User: What surface does this antibody Fv cover on its target, a DUF1553 domain-containing protein from an unclassified Marseillevirus?

Target: MSVEFGSFNELSRCLRSKATSELSSNVIRAVAAKFANAKITSDAEATERLKEAFRQVSYVRNTNNLSNAEQDIVAGSLFECSKTQ

Starting Fv: VH: QVQLQQSGPGLVKPSQTLSLTCGISGDSVNTDFIGWNWLRQSPSRGLEWLGRTYYYDRWQNDYAVSMKSRITINPDTSRNQFSLQLNSVTPEDTAVYYCARPARTFLFGIFSGLGVWGRGTLVTVSS VL: QSVLTQPPSASGTPGQRVTISCSGSSSNIGSSYVNWYQQVPGKPPKLLIYYNSNRPSGVSDRFSGSKSGTSASLAISGLQSEDEADYYCEARDSKNDEDVFGGGTKLTVL

In silico complex, binder last:
Amino acid sequence: MSVEFGSFNELSRCLRSKATSELSSNVIRAVAAKFANAKITSDAEATERLKEAFRQVSYVRNTNNLSNAEQDIVAGSLFECSKTQ
Amino acid sequence: QVQLQQSGPGLVKPSQTLSLTCGISGDSVNTDFIGWNWLRQSPSRGLEWLGRTYYYDRWQNDYAVSMKSRITINPDTSRNQFSLQLNSVTPEDTAVYYCARPARTFLFGIFSGLGVWGRGTLVTVSS
Amino acid sequence: QSVLTQPPSASGTPGQRVTISCSGSSSNIGSSYVNWYQQVPGKPPKLLIYYNSNRPSGVSDRFSGSKSGTSASLAISGLQSEDEADYYCEARDSKNDEDVFGGGTKLTVL
């Protein structure tokens, strides 16, 4: 089973629509940058992309954390914005 | 197959510390982004989430607001388990305690619904 | 007192469709995903629905979930005697950063 994502702009738009009030634009852009045009076939690959996205958000915010609620919304919105094959 | 094996005493006296352990087989407690959760269930309050521990960059904890002053959840990578400590218990802490982990129902596996559960441990708090 | 509100009981006869509601607020159901659990007496809860409407492998397509605004619903079609159980909804509360559950609904199959 594989999961695919659209372009950066398409994915950003989808993520914003699914998580607008819960995720800031910086979070949406960081997540979209790591998943845009990706074809993902393993949990390990998905996990590494999420780690990179969350680390980038922490760097930009100069803080350690997405909250657990934000992390869950990122995972769920990515799932909703993906195309399963 | 991931399985969770709970252990710990079933009787604790008021004001003491409730301590439970959840052993993990088929997975590693330090798997990135996997939350290792404790919950409890009683007839009067139903099912309650107590907290979780997970590894992301460093070990992190996430506790229910009502429990934050009394609860500690710790991983133990050498024994591949995680523990619950609840201080200063009263009879209102009497419940069946569960450990649980998210299901792998899709590729991401983060904070999804709780798909793997221990069998439960009845803990009675009584003199 | 549970954070999410469910009816304490529901009932139906074999073959019927039953729905179980779950009512929350903008800080939980309104801003997060809803999961549903089935619990048979003497056993731990079993995940039935995740992310509002998705079924784990091995869960019958007779079970479906939906969410609208600050409320969620679990539907069971083609009701069977084996569906007699307690049902719980769950969501993440973004204000307090914690998981919250409904009080549970006892489903009786008549």
């Amino acid at each position: 089973m594989s999961v695919e994502f659209g372009s950066f702009n398409e994915l950003s738009r989808c993520l914003r629509s699914k998580a607008t009030s819960e995720l800031s634009s910086n979070v949406i852009r960081a997540v979209a940058a790591k998943f845009a045009n990706a074809k993902i076939t393993s949990d390990a690959e998905a996990t590494e992309r999420l780690k990179e996205a969350f680390r980038q958000v922490s760097y930009v915010r100069n803080t350690n954390n997405l909250s657990n609620a934000e992390q869950d919304i990122v995972a769920g919105s990515l799932f909703e914005c993906s195309k399963t094959q | 197959q991931v399985q969770l094996q709970q252990s710990g005493p079933g009787l604790v006296k008021p004001s003491q510390t409730l301590s439970l352990t959840c052993g993990i087989s088929g997975d590693s407690v330090n798997t990135d982004f996997i939350g290792w959760n404790w919950l409890r269930q009683s007839p009067s309050r139903g099912l309650e989430w107590l907290g979780r521990t997970y590894y992301y960059d460093r070990w992190q904890n996430d506790y229910a607001v009502s429990m934050k002053s009394r609860i500690t959840i710790n991983p133990d990578t050498s024994r591949n388990q995680f523990s619950l400590q609840l201080n200063s218990v009263t009879p209102e802490d009497t419940a069946v305690y569960y450990c649980a982990r998210p299901a792998r129902t899709f590729l991401f596996g983060i904070f999804s619904g709780l798909g793997v559960w221990g069998r439960g441990t009845l803990v009675t708090v009584s003199s | 007192q549970s954070v999410l509100t469910q009816p304490p009981s529901a009932s139906g006869t074999p073959g019927q469709r039953v729905t179980i509601s779950c009512s929350g607020s903008s800080s939980n159901i309104g801003s997060s995903y809803v999961n549903w659990y089935q619990q048979v007496p003497g056993k731990p809860p079993k995940l039935l629905i995740y992310y509002n409407s998705n079924r784990p492998s091995g869960v019958s397509d007779r079970f479906s979930g939906s969410k609208s605004g600050t409320s969620a619903s679990l539907a069971i079609s083609g009701l069977q005697s084996e569906d007699e159980a307690d049902y719980y909804c769950e969501a993440r509360d973004s204000k307090n950063d914690e998981d919250v559950f409904g009080g549970g609904t006892k489903l009786t199959v008549l």

Model: It covers a mostly helical face, including target Ala46 to Arg55 and Asn68 to Glu80, plus loop residue Glu22. Numbering is sequential along each chain. Nothing here is measured; all structures and binding effects are computed predictions.

User: Does VH Phe106 to Asn with VH Phe111 to Ser gain affinity?

Model: No, predicted affinity falls. In the baseline, VH Phe106 rests against target Phe79, and VH Phe111 against target Gln71 and Asp72. Small polar replacements probably sacrifice that packing, though the variant cannot be placed reliably.

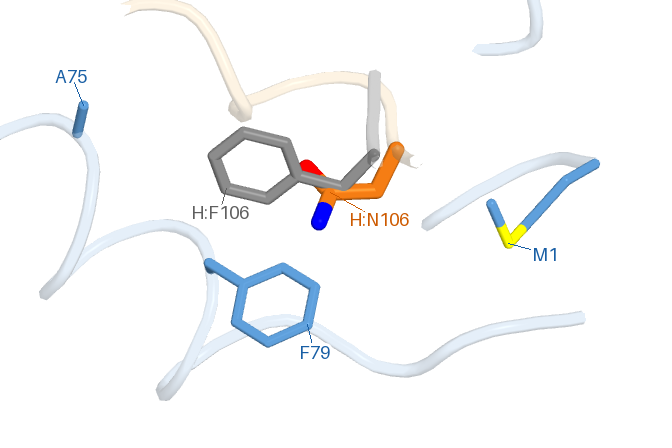
VH Phe106 to Asn near target Met1, Ala75 and Phe79, with the old side chain gray, the new orange and target residues blue. Here and below, any dashes link polar atoms that lie close in one sampled model; the text goes by what most predictions agree on, which may be fewer bonds.

User: With VL Ser31 to Asp and VL Ser94 to Ala, is the binder less sticky?

Model: Yes, it is predicted to be far less sticky. VL Ser31 contacts target Glu22, while VL Ser94 grazes target Ala69. The new pose is uncertain, but aspartate might repel that glutamate.

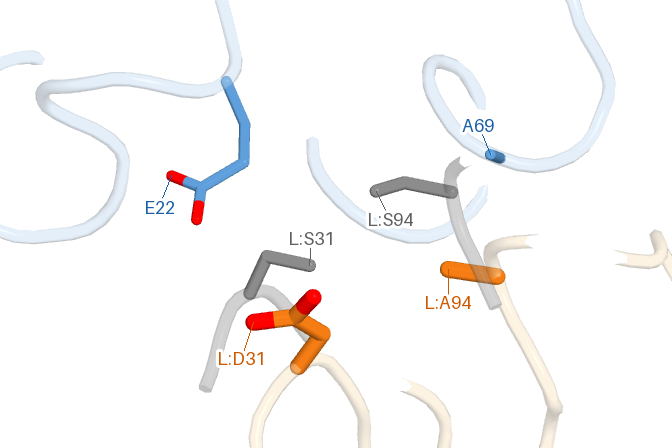
VL Ser31 to Asp and Ser94 to Ala, near target Glu22 and Ala69.

User: Summarise the effect of VL Tyr51 to Asn with VL Ser94 to Phe.

Model: Reduced binding is predicted. The tyrosine covers target Ala75, Gly76 and Phe79. Losing its ring or adding bulk near target Ala69 could hurt; no dependable structure shows which.

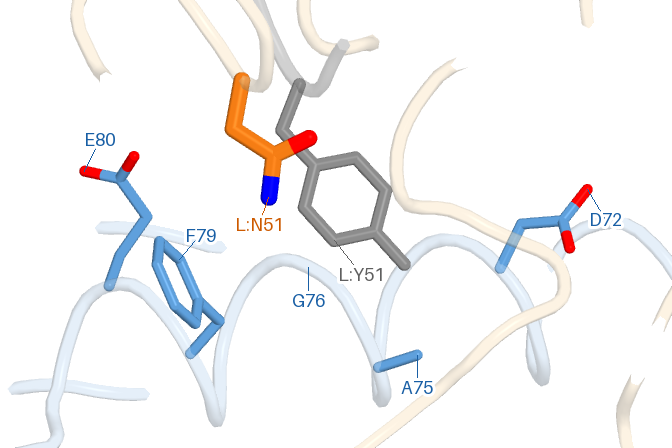
VL Tyr51 to Asn, near target Ala75, Gly76 and Phe79.

User: Does VH Arg58 to Lys with VL Tyr51 to Val loosen the hold?

Model: Yes, the modelled hold is much weaker, and the pose unresolved. VH Arg58 has no stable target contact, so suspicion falls again on losing the tyrosine's packing, though neither variant isolates it.

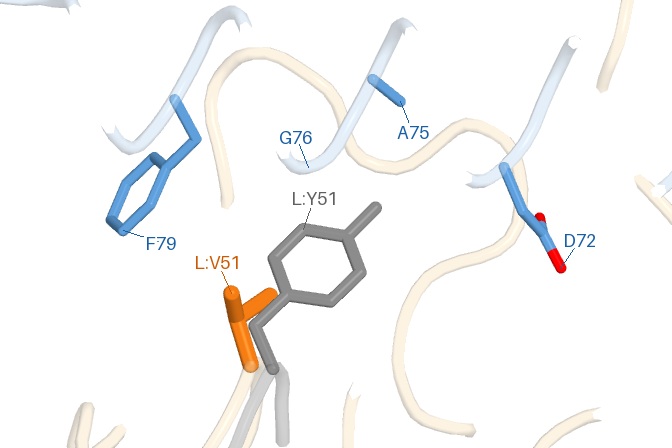
VL Tyr51 to Val, near target Ala75, Gly76 and Phe79.

User: Does VH Tyr54 to Val with VL Asn54 to Arg raise affinity?

Model: No, computed affinity drops. VH Tyr54 hydrogen-bonds to target Asn68 and Gln71, and VL Asn54 touches target Phe79. Valine's side chain cannot make those bonds, a plausible cost, but the new contacts are uncertain.

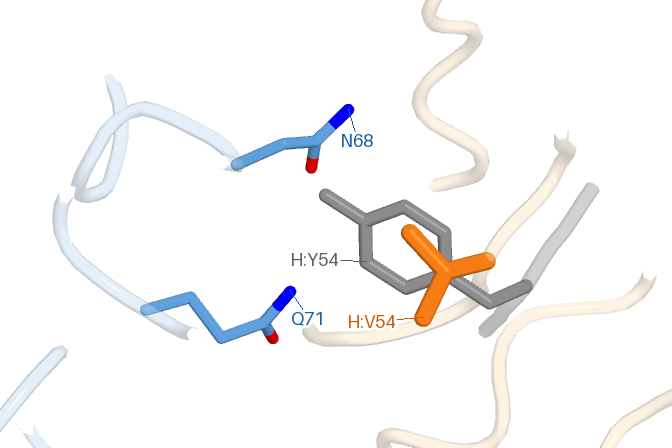
VH Tyr54 to Val, near target Asn68 and Gln71.

User: Does VL Ser31 to Ala make it less sticky?

Model: No, predicted stickiness is about equal. Serine sits against target Glu22; alanine only brushes it and target Ile73. The hydroxyl appears dispensable, and the baseline stays.

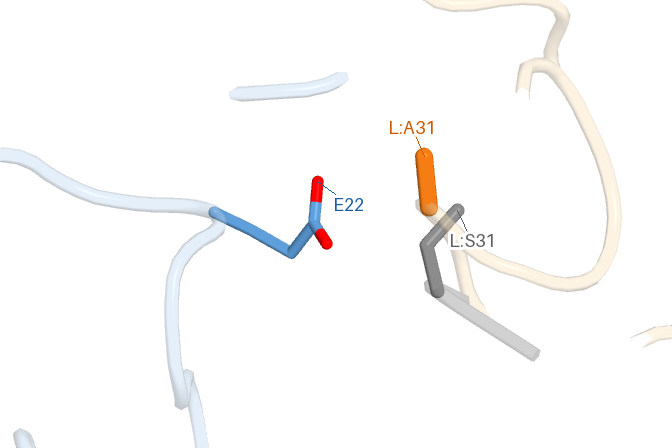
VL Ser31 to Ala, near target Glu22.

User: Summarise the consequence of VL Tyr33 to Phe with VL Asp99 to Phe.

Model: Predicted binding is greatly enhanced, making this the baseline. VL Phe33 gives up tyrosine's hydrogen bonds but lies against target Gly76, Ser77 and Glu80. VL Phe99 skims target Asp72, where aspartate had no steady contact. VH Arg52 gains a salt bridge to target Asp72, and VH Phe106 reaches target Met1 and Thr41. Removing negative charge near an acid may help, but neither substitution is isolated.

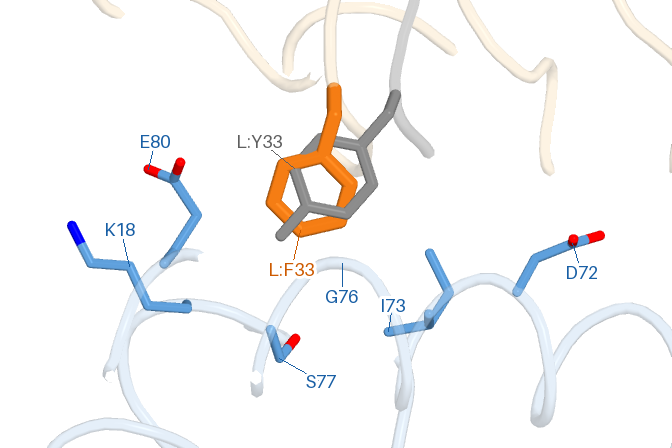
VL Tyr33 to Phe, near target Ile73, Gly76, Ser77 and Glu80.

User: Does VL Ser94 to Glu weaken the hold?

Model: Yes, the predicted hold weakens sharply. Serine just reaches target Glu22, whereas glutamate presses against it, suggesting repulsion between like charges.

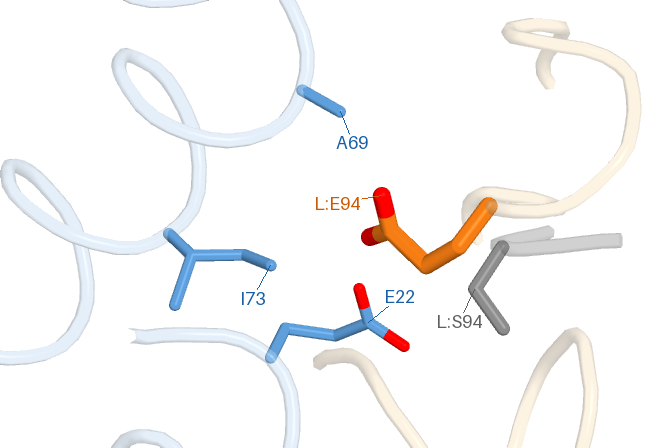
VL Ser94 to Glu, near target Glu22, Ala69 and Ile73.

User: Is VL Ser31 to Ala with VL Ser94 to Thr a gain in affinity?

Model: Yes, predicted affinity improves, and both join the baseline. VL Ala31 keeps contact with target Glu22. VL Thr94 turns a glancing touch on that glutamate into a hydrogen bond and packs against target Ala69 and Ile73. Since the alanine alone was neutral earlier, threonine, offering both hydroxyl and methyl, is the likelier contributor.

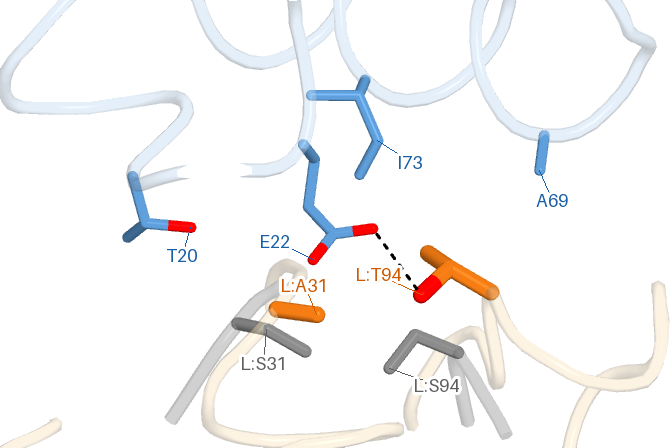
VL Ser31 to Ala and Ser94 to Thr, near target Glu22, Ala69 and Ile73.

User: Is the VH Thr105 to Gly variant less sticky?

Model: No, it is modelled as about equally sticky and is not kept. Both residues only graze target Asp43. VH Leu107 trades target Val3, Ile40 and Ala46 for Leu78, apparently at little cost.

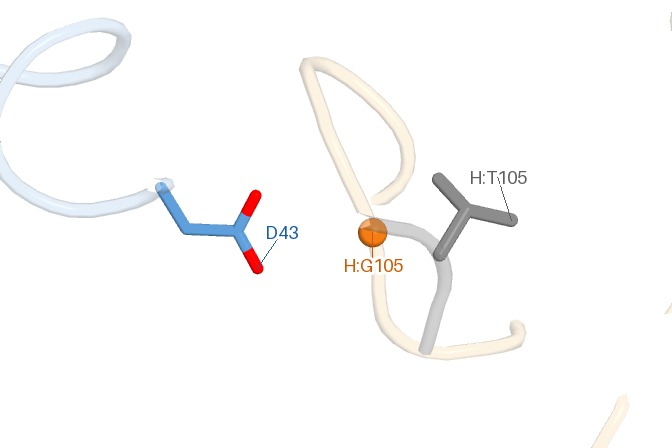
VH Thr105 to Gly, near target Asp43.

User: Summarise what VH Arg52 to Pro does.

Model: It reduces predicted binding. The salt bridge to target Asp72 disappears, as does VH Tyr54's hydrogen bond to target Gln71. Lost charge pairing probably matters, and proline may also distort the backbone.

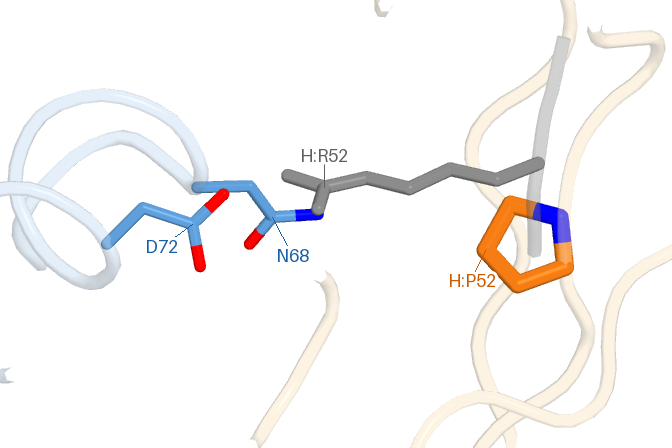
VH Arg52 to Pro, near target Asn68 and Asp72.

User: Does VH Leu107 to Arg with VL Phe33 to Gly reduce the hold?

Model: Yes, the expected hold is far weaker, with no trustworthy pose. The leucine contacts target Val3, Ile40 and Ala46; the phenylalanine covers the helix around target Gly76. Placing charge on a nonpolar patch or removing the ring could each be responsible.

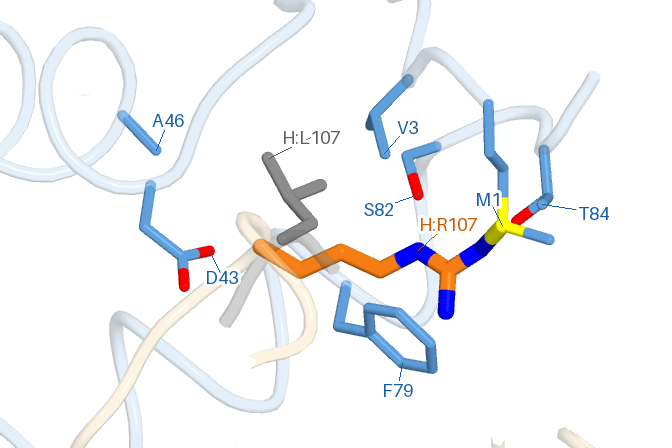
VH Leu107 to Arg, near target Val3, Asp43 and Ala46.

User: Does VH Leu107 to Ser with VH Phe108 to Asn gain affinity?

Model: No, computed affinity is about unchanged, and the baseline stands. Neither replacement keeps steady contact, although leucine met the patch around target Val3 and phenylalanine met target Phe35, Ala46, Leu78 and Phe79. The contacts do not explain this tolerance.

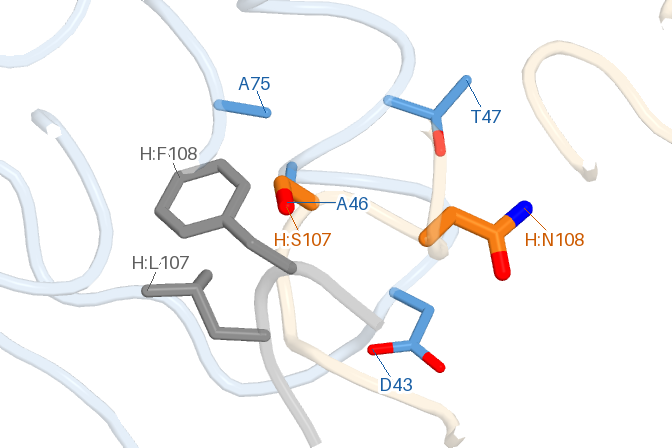
VH Leu107 to Ser and Phe108 to Asn near target Asp43, Ala46 and Thr47, with the old binder overlaid on the new pose.

User: With VL Asn96 to Leu, is the binder less sticky?

Model: No, it is predicted to be stickier and becomes the baseline. Neither residue steadily touches the target. Target Asn68 switches its hydrogen bond from VH Asp62 to VH Gln60, so the benefit may be indirect, but its cause is unclear.

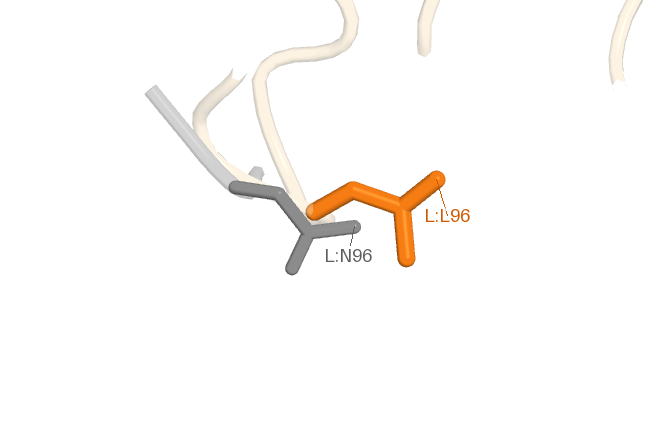
VL Asn96 to Leu, with no target residue close enough to draw.

User: Summarise the effect of VH Leu107 to Val with VL Thr94 to Tyr.

Model: Modelled binding is reduced. Valine still meets target Val3 and Ala46 but loses the backbone hydrogen bond to target Asp43. Tyrosine retains the bond to target Glu22. Either the lost bond or tyrosine's bulk might matter.

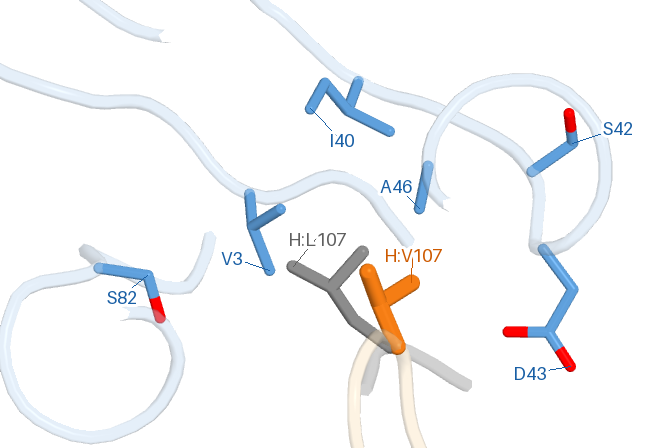
VH Leu107 to Val, near target Val3, Asp43 and Ala46.

User: Does VH Arg52 to Asn with VH Leu107 to Glu loosen the hold?

Model: Yes, the predicted hold is greatly reduced. Asparagine loses the salt bridge to target Asp72. Glutamate keeps the backbone bond to target Asp43 but leaves target Val3 and Ala46. The missing bridge probably contributes, perhaps compounded by bringing two acids together.

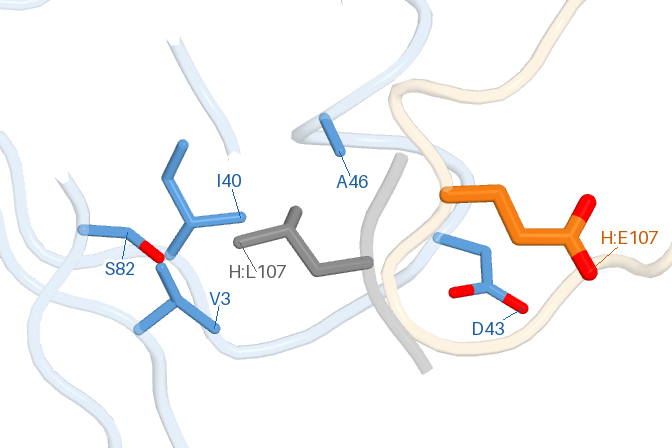
VH Leu107 to Glu, near target Val3, Asp43 and Ala46.

User: Which design is best overall?

Model: The one with VL Ser31 to Ala, Tyr33 to Phe, Ser94 to Thr, Asn96 to Leu and Asp99 to Phe, and VH unchanged. Its predicted binding is far better than the start's, with a confidently modelled interface.

Final Fv: VH: QVQLQQSGPGLVKPSQTLSLTCGISGDSVNTDFIGWNWLRQSPSRGLEWLGRTYYYDRWQNDYAVSMKSRITINPDTSRNQFSLQLNSVTPEDTAVYYCARPARTFLFGIFSGLGVWGRGTLVTVSS VL: QSVLTQPPSASGTPGQRVTISCSGSSSNIGASFVNWYQQVPGKPPKLLIYYNSNRPSGVSDRFSGSKSGTSASLAISGLQSEDEADYYCEARDTKLDEFVFGGGTKLTVL

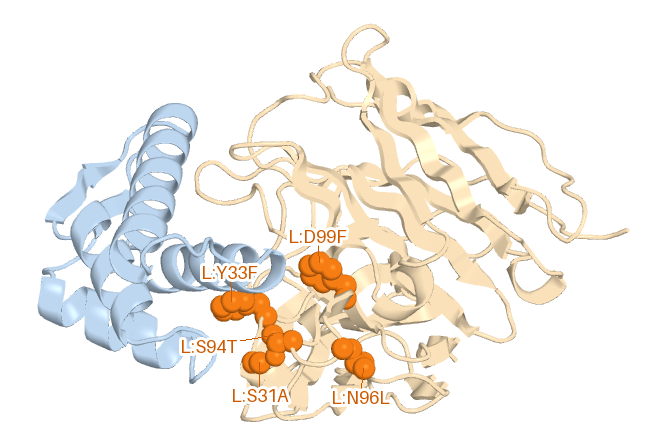
The final complex, with target pale blue, binder pale orange and substituted side chains as orange spheres.

User: What does this target want from a binder?

Model: The predictions favor complementing its acids: a positive VH Arg52 for target Asp72, and a compact, neutral hydrogen-bonding VL Thr94 for target Glu22. They also favor aromatic rings at VL 33 and 51 and VH 54, 106 and 111, mostly along the helix from target Asn68 to Glu80, though that evidence comes from paired substitutions. Nonpolar residues suit VL 96 and possibly VL 99, while the packing of VH Leu107 and Phe108 appears dispensable.

They argue against acids beside target Glu22, losing the bridge to target Asp72, stripping rings from that helix and, more tentatively, charge at VH 107.